# A minibinder against a cyanobacterial serralysin C-terminal domain protein

The surface covered by the binder was a stretch of loops and adjoining strands, rich in valine, isoleucine and glycine. It belonged to a peptidase M10 serralysin C-terminal domain-containing protein from Cyanobacteriota, and the sequence used may represent a single domain. All structures here came from models, and the effects on binding were predicted from them rather than measured.

Target sequence: MGGGGNDLMIGGRGEDVLVGGKGADQFRFRKRDRRGEPKTDTVIDFQPEQGDQIEINGASSFVGSAGFSGRAGEVQATIWMIQGVTLAVDDDGDRQPDGLIELPGLGEFRQGWITF

Starting binder, 91 residues: DPGFSEEEMSAFNKVFRSATFSILEKHGLELSPKAHKDFKKLAKAFKAVVEKNPGFGAEEIKKIFLNGEDPKLRKALEELIDVLKKEKAAQ

This is the structural model for those sequences.
Amino acid sequence: MGGGGNDLMIGGRGEDVLVGGKGADQFRFRKRDRRGEPKTDTVIDFQPEQGDQIEINGASSFVGSAGFSGRAGEVQATIWMIQGVTLAVDDDGDRQPDGLIELPGLGEFRQGWITF
Amino acid sequence: DPGFSEEEMSAFNKVFRSATFSILEKHGLELSPKAHKDFKKLAKAFKAVVEKNPGFGAEEIKKIFLNGEDPKLRKALEELIDVLKKEKAAQ
């Protein structure tokens, strides 16, 4: 749990539930943690208005709500009613998600909220 | 989700999130990983209220939530608050 202040939080290999708390937090998801079967992590309280950011190492572009094009490293966002935004990353370009990040209650996801 | 545009979903999501966080802040509470299940139950109850009130916009649903007008949604909120209060007291 991050609490106050600007924190770096790393998702790790398991299916993790992260809470950043107040402040501009960075949530890092490493490519090596996505080896094997796709896993879903959750950032319960992602607050981009406070400067929170998602970092997906090994990815290279955010394609919004467009489907995967087949280029490795694409991240897409899907909006679900109340459940929020799901980010999916295609590490190897096979148009299948290699990892998922759930952002409950979020109404949109913007290019400026993600880094690689 | 059938029957809702991305714009409509975004509006409902934003109201759910802002109202929930405002309520928790007034109680001096923050979400925690241990309350993830209870938060998901609250989300599901809120979604059910949206679905059973066709034609209501996000502000109308927000009033139902904040005024405690739906018993299941009110109970889900109370359960989330209770879990978070117990967790805080144990720290």

The binder's N-terminal loop and first helix lay along the target's Ile79 to Ile82 and Gly105 to Gly107. A connecting loop and the start of the second helix covered the target's Val17, Val19 and Ile44, and that helix then ran back toward Met81. Edits always refer to the binder. Each trial was compared with the incumbent, the best design up to that point.

## Around the target's Met81 and Val19

Trial 1 made D1K in the N-terminal loop, where Asp1 lay against the target's Met81 and hydrogen-bonded to its backbone. The variant scored about level with the incumbent and was not kept. Lys1 had no steady partner, which suggested that the original hydrogen bond contributed little, as is common at a mobile chain end.

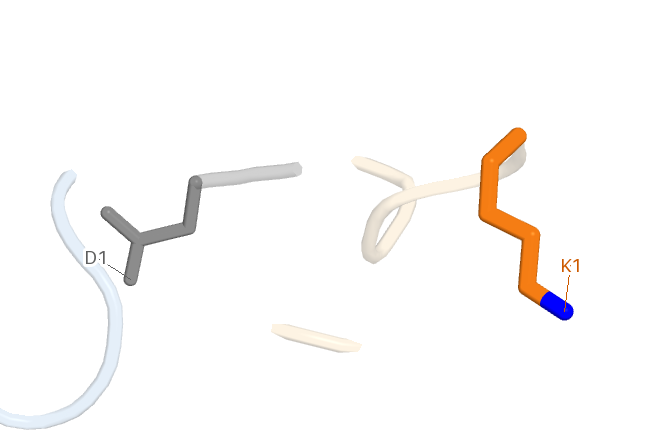
D1K, with the old binder laid onto the new pose and no target residue near enough to draw; close-ups show old side chains in gray, new ones in orange and target residues in blue. In every panel, a dashed line is a polar contact in that particular model; the description keeps to bonds found in a majority of the models.

In trial 2, V50S replaced a second-helix valine that also rested on the target's Met81. It was expected neither to help nor to hurt, and Val50 stayed. The smaller, polar serine only grazed the methionine, so this hydrophobic contact seemed dispensable.

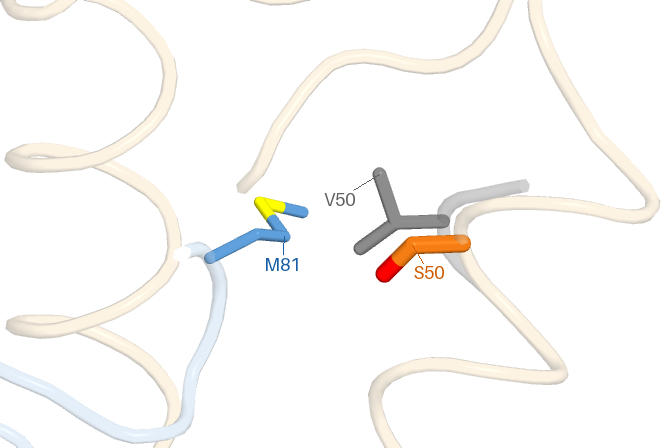
V50S beside the target's Met81.

Trial 3 combined three loop edits, D1S/F4I/L31I. Asp1 and Phe4 had touched the target's Met81, and Leu31 its Ile44. The combination scored above the incumbent and replaced it. Ser1 made no lasting contact, Ile4 stayed on Met81, and Ile31 reached Val19 as well as Ile44. Wider coverage of that nonpolar patch was a plausible reason, but no edit could be credited separately.

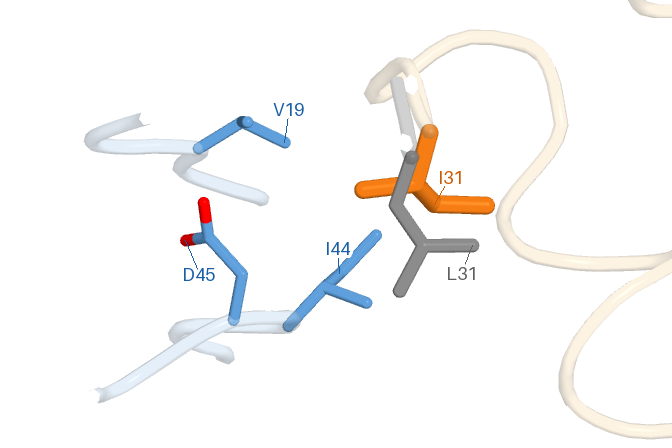
L31I with the target's Val19, Ile44 and Asp45.

Trial 4 introduced I31A/P33I/E51D. In the connecting loop, Ile31 had covered the target's Val19 and Ile44, and Pro33 its Val17 and Val19; in the second helix, Glu51 had leaned on Met81. These edits were expected to hurt greatly and were discarded. Ala31 and Asp51 lost steady contact, and Ile33 touched only Val17.

The pose also shifted. The binder's His36 left Val17, Phe39 left Ile44, and Ser10 lost its hydrogen bond to the Gly107 backbone. New contacts, including Leu24 on the target's Val19 and a hydrogen bond from His36 to the target's Glu102, did not compensate. Poorer packing by the loop may have unseated the binder, though the edits were not separated.

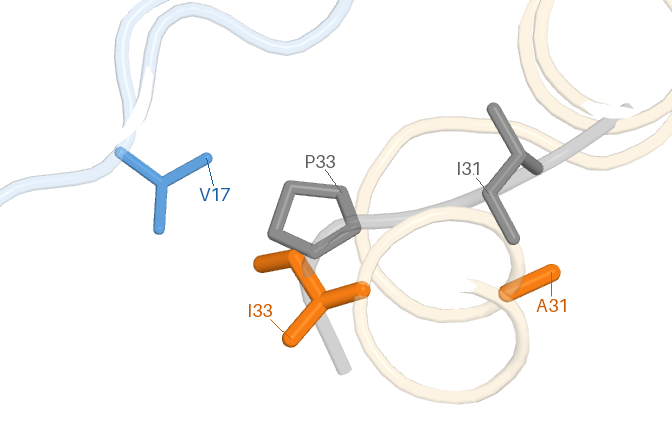
P33I and I31A near the target's Val17, with the old binder laid onto the new pose.

## The first helix and the target's backbone

Trial 5 tested N13Y. Asn13 had hydrogen-bonded to the backbone of the target's Trp80, Ile82 and Leu106 while fitting against Gly105 and Leu106. Tyrosine scored far below the incumbent and was dropped. It lay across the target's Ile82, Leu106, Gly107 and Glu108 and hydrogen-bonded to Glu108, but the original backbone bonds were gone. The binder's Ser10 also came off Gly107, and Ile31 off Val19. A compact amide can both donate and accept hydrogen bonds between neighboring loops, and a bulky ring probably could not fill that role.

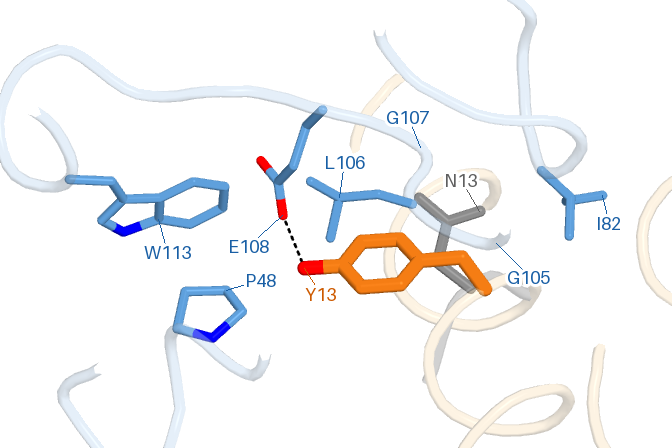
N13Y among target residues including Ile82, Leu106, Gly107 and Glu108, with the old binder laid onto the new pose.

One helical turn along, trial 6 made R17Q. The binder's Arg17 had hydrogen-bonded to the backbone of the target's Phe46 and rested on Gly105. The edit was expected to hurt badly, and arginine was retained. Gln17 kept both interactions, so the contacts did not explain the loss. Arginine's positive charge may have mattered near the target's acidic Asp45 and Glu49, although no salt bridge was seen.

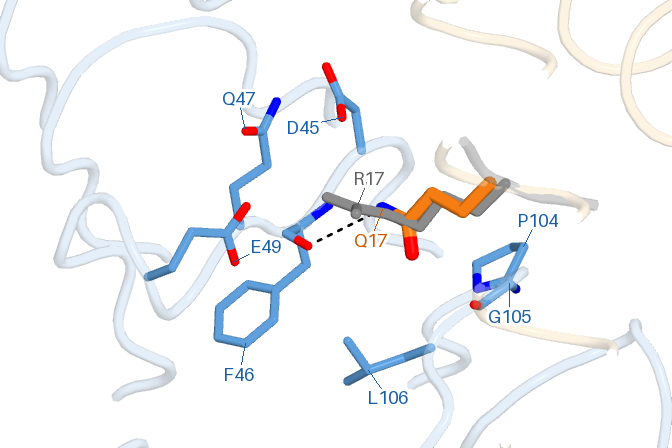
R17Q with the target's Asp45, Phe46, Gln47, Glu49 and Pro104 to Leu106.

## The ridge formed by the target's Met81 and Ile82

Trial 7, I4L, exchanged the N-terminal isoleucine lying on the target's Met81 for its isomer. No appreciable change was predicted, and Ile4 remained. Leucine made the same contact, suggesting that the branching pattern mattered little here.

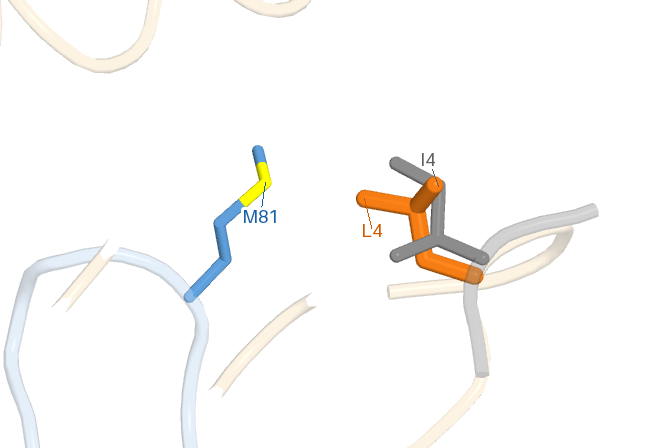
I4L next to the target's Met81.

In trial 8, K47P replaced a second-helix lysine that lay across the target's Met81 and Ile82. The variant scored far below the incumbent and was set aside. Pro47 touched Ile82 alone. Proline lacks both lysine's long aliphatic stem and the backbone NH that a helix needs, so lost packing and helix distortion were both possible causes.

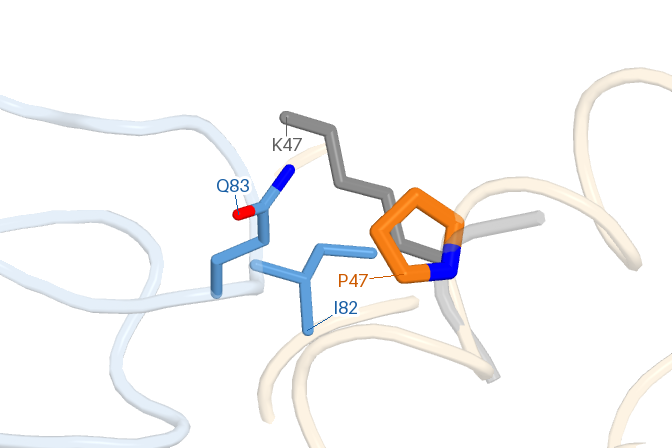
K47P near the target's Ile82 and Gln83, with the old binder laid onto the new pose.

Trial 9 made M9I in the first helix, where Met9 had contacted the target's Trp80 and Met81. This edit was expected to help, and the variant became the incumbent. Ile9 touched only Met81, so added contact could not account for the gain. A shorter, less flexible hydrophobic side chain may have fitted more neatly or given up less freedom on binding.

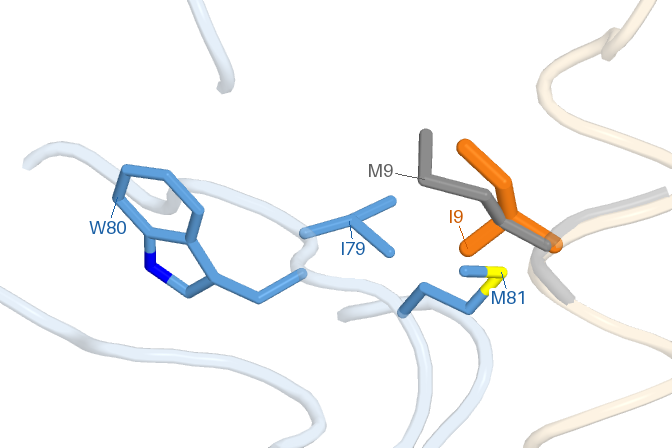
M9I beside the target's Ile79, Trp80 and Met81.

## Hydrophobic cover over the target's Ile44 and Ile82

Trial 10 joined P33R/F39S/A43V. Pro33 had sat on the target's Val17 and Val19, Phe39 had bridged its Ile44 and Pro104, and Ala43 had just brushed Ile82. Together the edits scored far below the incumbent and were rejected. The variant could not be placed reliably on the target, leaving no new contacts to interpret. Putting a charge over the valines and removing an aromatic ring could each have spoiled the nonpolar fit.

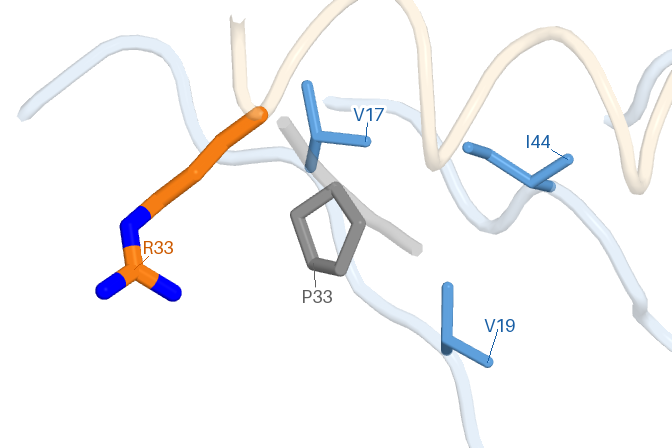
P33R near the target's Val17, Val19 and Ile44, with the variant laid onto the earlier design's pose.

Trial 11 changed the first-helix phenylalanine that pressed on the target's Ile82, through F16I. It was expected to hurt and was not carried forward. Ile16 hardly reached Ile82, and the binder's Ser10 lost its hydrogen bond to the Gly107 backbone. Hydrophobicity alone seemed insufficient without the reach of the ring.

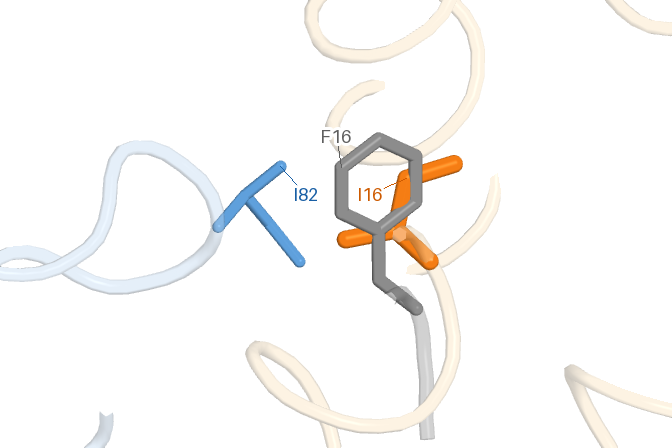
F16I beside the target's Ile82.

Trial 12 brought together F16Y/S32R/F46E. The binder's Phe16 and Phe46 had both rested on the target's Ile82, while Ser32 had skimmed Val19 and Ile44. The set scored far below the incumbent, which stayed in place. No trustworthy pose emerged. All three edits added polarity or charge beside hydrophobic residues, and glutamate against Ile82 looked particularly unsuitable, but their effects could not be told apart.

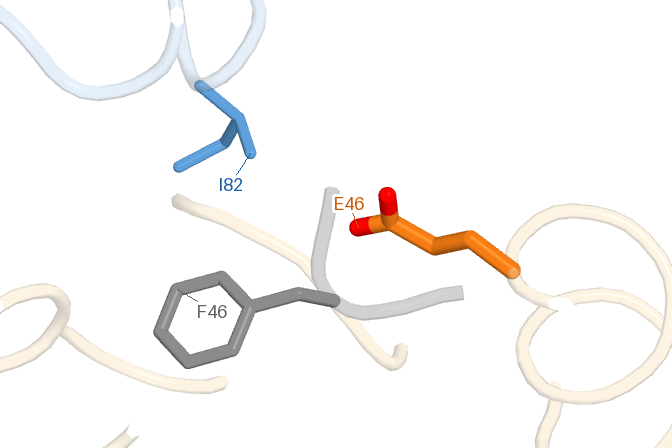
F46E near the target's Ile82, with the variant laid onto the earlier design's pose.

In trial 13, H36Y replaced the histidine early in the second helix that covered the target's Val17, Thr42 and Ile44. The two designs scored about the same, so His36 was kept. Tyrosine held the same contacts, and the binder's Pro33 additionally touched the target's Met1. The site apparently accepted either flat ring.

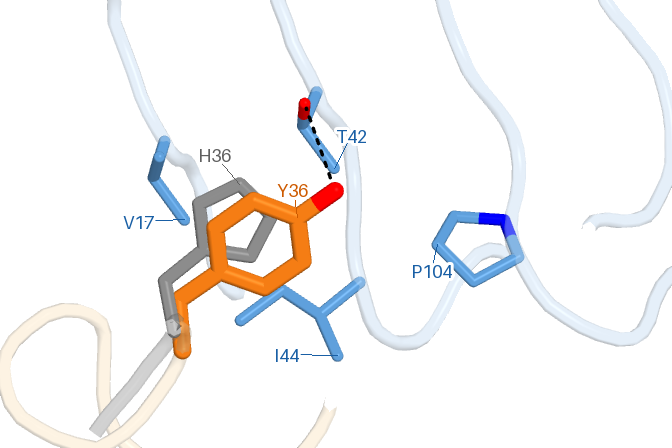
H36Y with the target's Val17, Thr42, Ile44 and Pro104.

Trial 14, F39Y, added a hydroxyl to the second-helix ring lying on the target's Ile44 and Pro104. It was expected to hurt severely and was not adopted. Tyr39 kept both partners. The binder's Val50 came away from Met81, but trial 2 had suggested that this contact mattered little, so the contacts left the result largely unexplained. The hydroxyl may have been crowded, or buried without a hydrogen-bond partner.

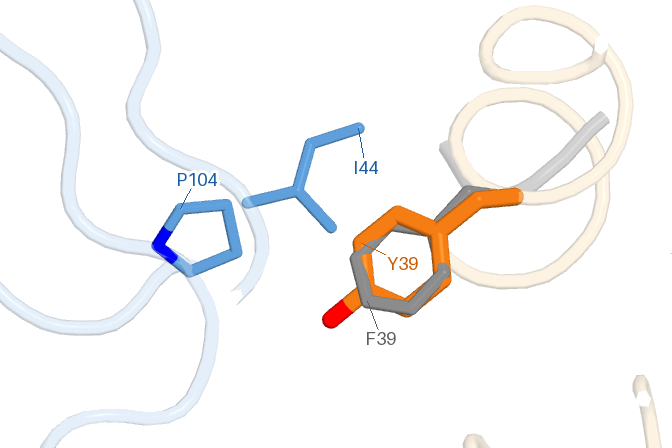
F39Y against the target's Ile44 and Pro104.

## The target's Phe46 loop and neighboring strands

Trial 15 combined R17V/I31P/K47Q. The binder's Arg17 had bonded to the target's Phe46 backbone and touched Gly105, Ile31 had covered Val19 and Ile44, and Lys47 had spanned Met81 and Ile82. This variant scored far below the incumbent and went no further. Its position on the target was uncertain. Valine's side chain could not supply arginine's hydrogen bond or charge, but the other edits may have contributed too.

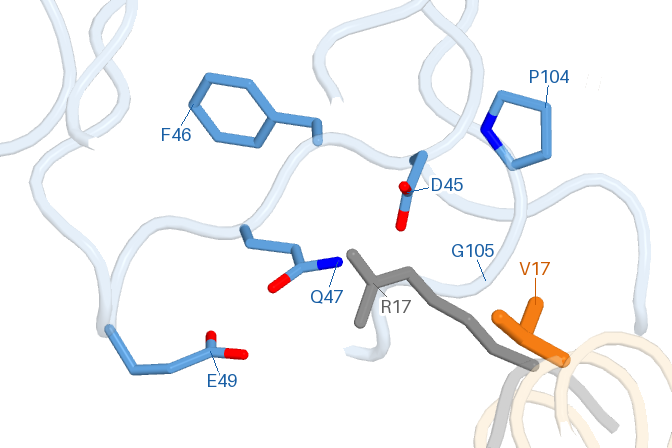
R17V near target residues including Asp45, Phe46, Glu49 and Gly105.

Trial 16 applied R17Q to the incumbent that now carried Ile9, with Arg17 still on the target's Phe46 backbone and Gly105. Once more the edit was expected to hurt greatly, and it was discarded. This time Gln17 kept only the Gly105 contact. Since glutamine had fared poorly both with and without the hydrogen bond, arginine's charge or length was the more consistent explanation.

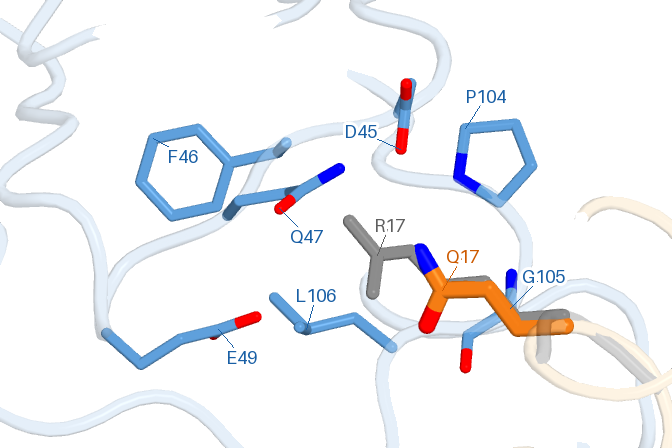
R17Q with the target's Asp45, Phe46, Gln47, Glu49 and Pro104 to Leu106.

Trial 17 made H36T, replacing the histidine over the target's Val17, Thr42 and Ile44. Threonine scored far below the incumbent, and His36 stayed. Thr36 still touched Val17 and Ile44 but no longer Thr42, and a new salt bridge between the binder's Lys40 and the target's Glu102 did not make up the difference. Given that tyrosine had been tolerated, the position probably needed a ring's breadth. Threonine's weaker preference for helices may also have counted.

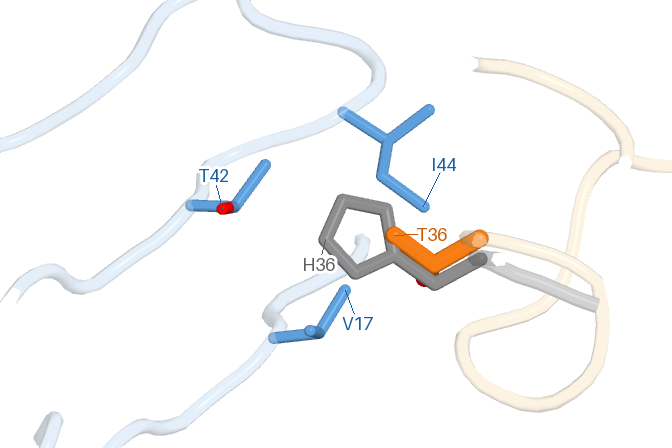
H36T with the target's Val17, Thr42 and Ile44.

## The resulting design

The best design overall came from trial 9 and carried D1S/F4I/M9I/L31I. It scored far above the starting binder, and its interface was modelled with confidence.

Final binder: SPGISEEEISAFNKVFRSATFSILEKHGLEISPKAHKDFKKLAKAFKAVVEKNPGFGAEEIKKIFLNGEDPKLRKALEELIDVLKKEKAAQ

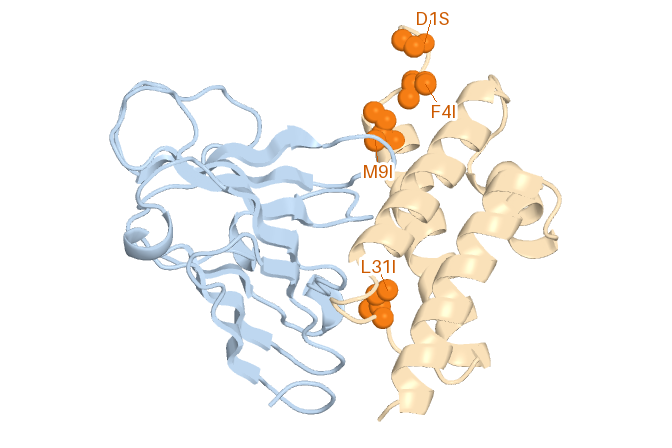
The whole final complex, with the target in pale blue, the binder in pale orange and side chains that differ from the start as orange spheres.

## What the target asked of a binder

The predictions favored polar side chains aimed at the target's loop backbone, flanked by hydrophobic cover. On the binder's first helix, that meant a compact Asn13 bonding to the target's Trp80, Ile82 and Leu106, and a long, positive Arg17 reaching its Phe46. The binder's Ser10 added a bond to Gly107, though it was never edited.

Around the target's Val17, Val19, Thr42, Ile44 and Pro104, they favored histidine or tyrosine at binder position 36 and phenylalanine at 39. Ile31 and Pro33 completed this patch, with support only from combined edits. Over the target's Met81 and Ile82, the preferred binder residues were Ile9, Phe16 and Lys47, with Phe46 also in contact but never tested alone. Binder positions 1, 4 and 50 tolerated the single edits tried.

The predictions argued against a bulky ring at binder position 13, a shorter neutral residue at 17, loss of the ring at 16 or 36, a hydroxyl on the ring at 39, and proline at 47. Combinations that placed charge over the hydrophobic patches also fared poorly, and new polar contacts at the rim did not offset a disturbed central fit.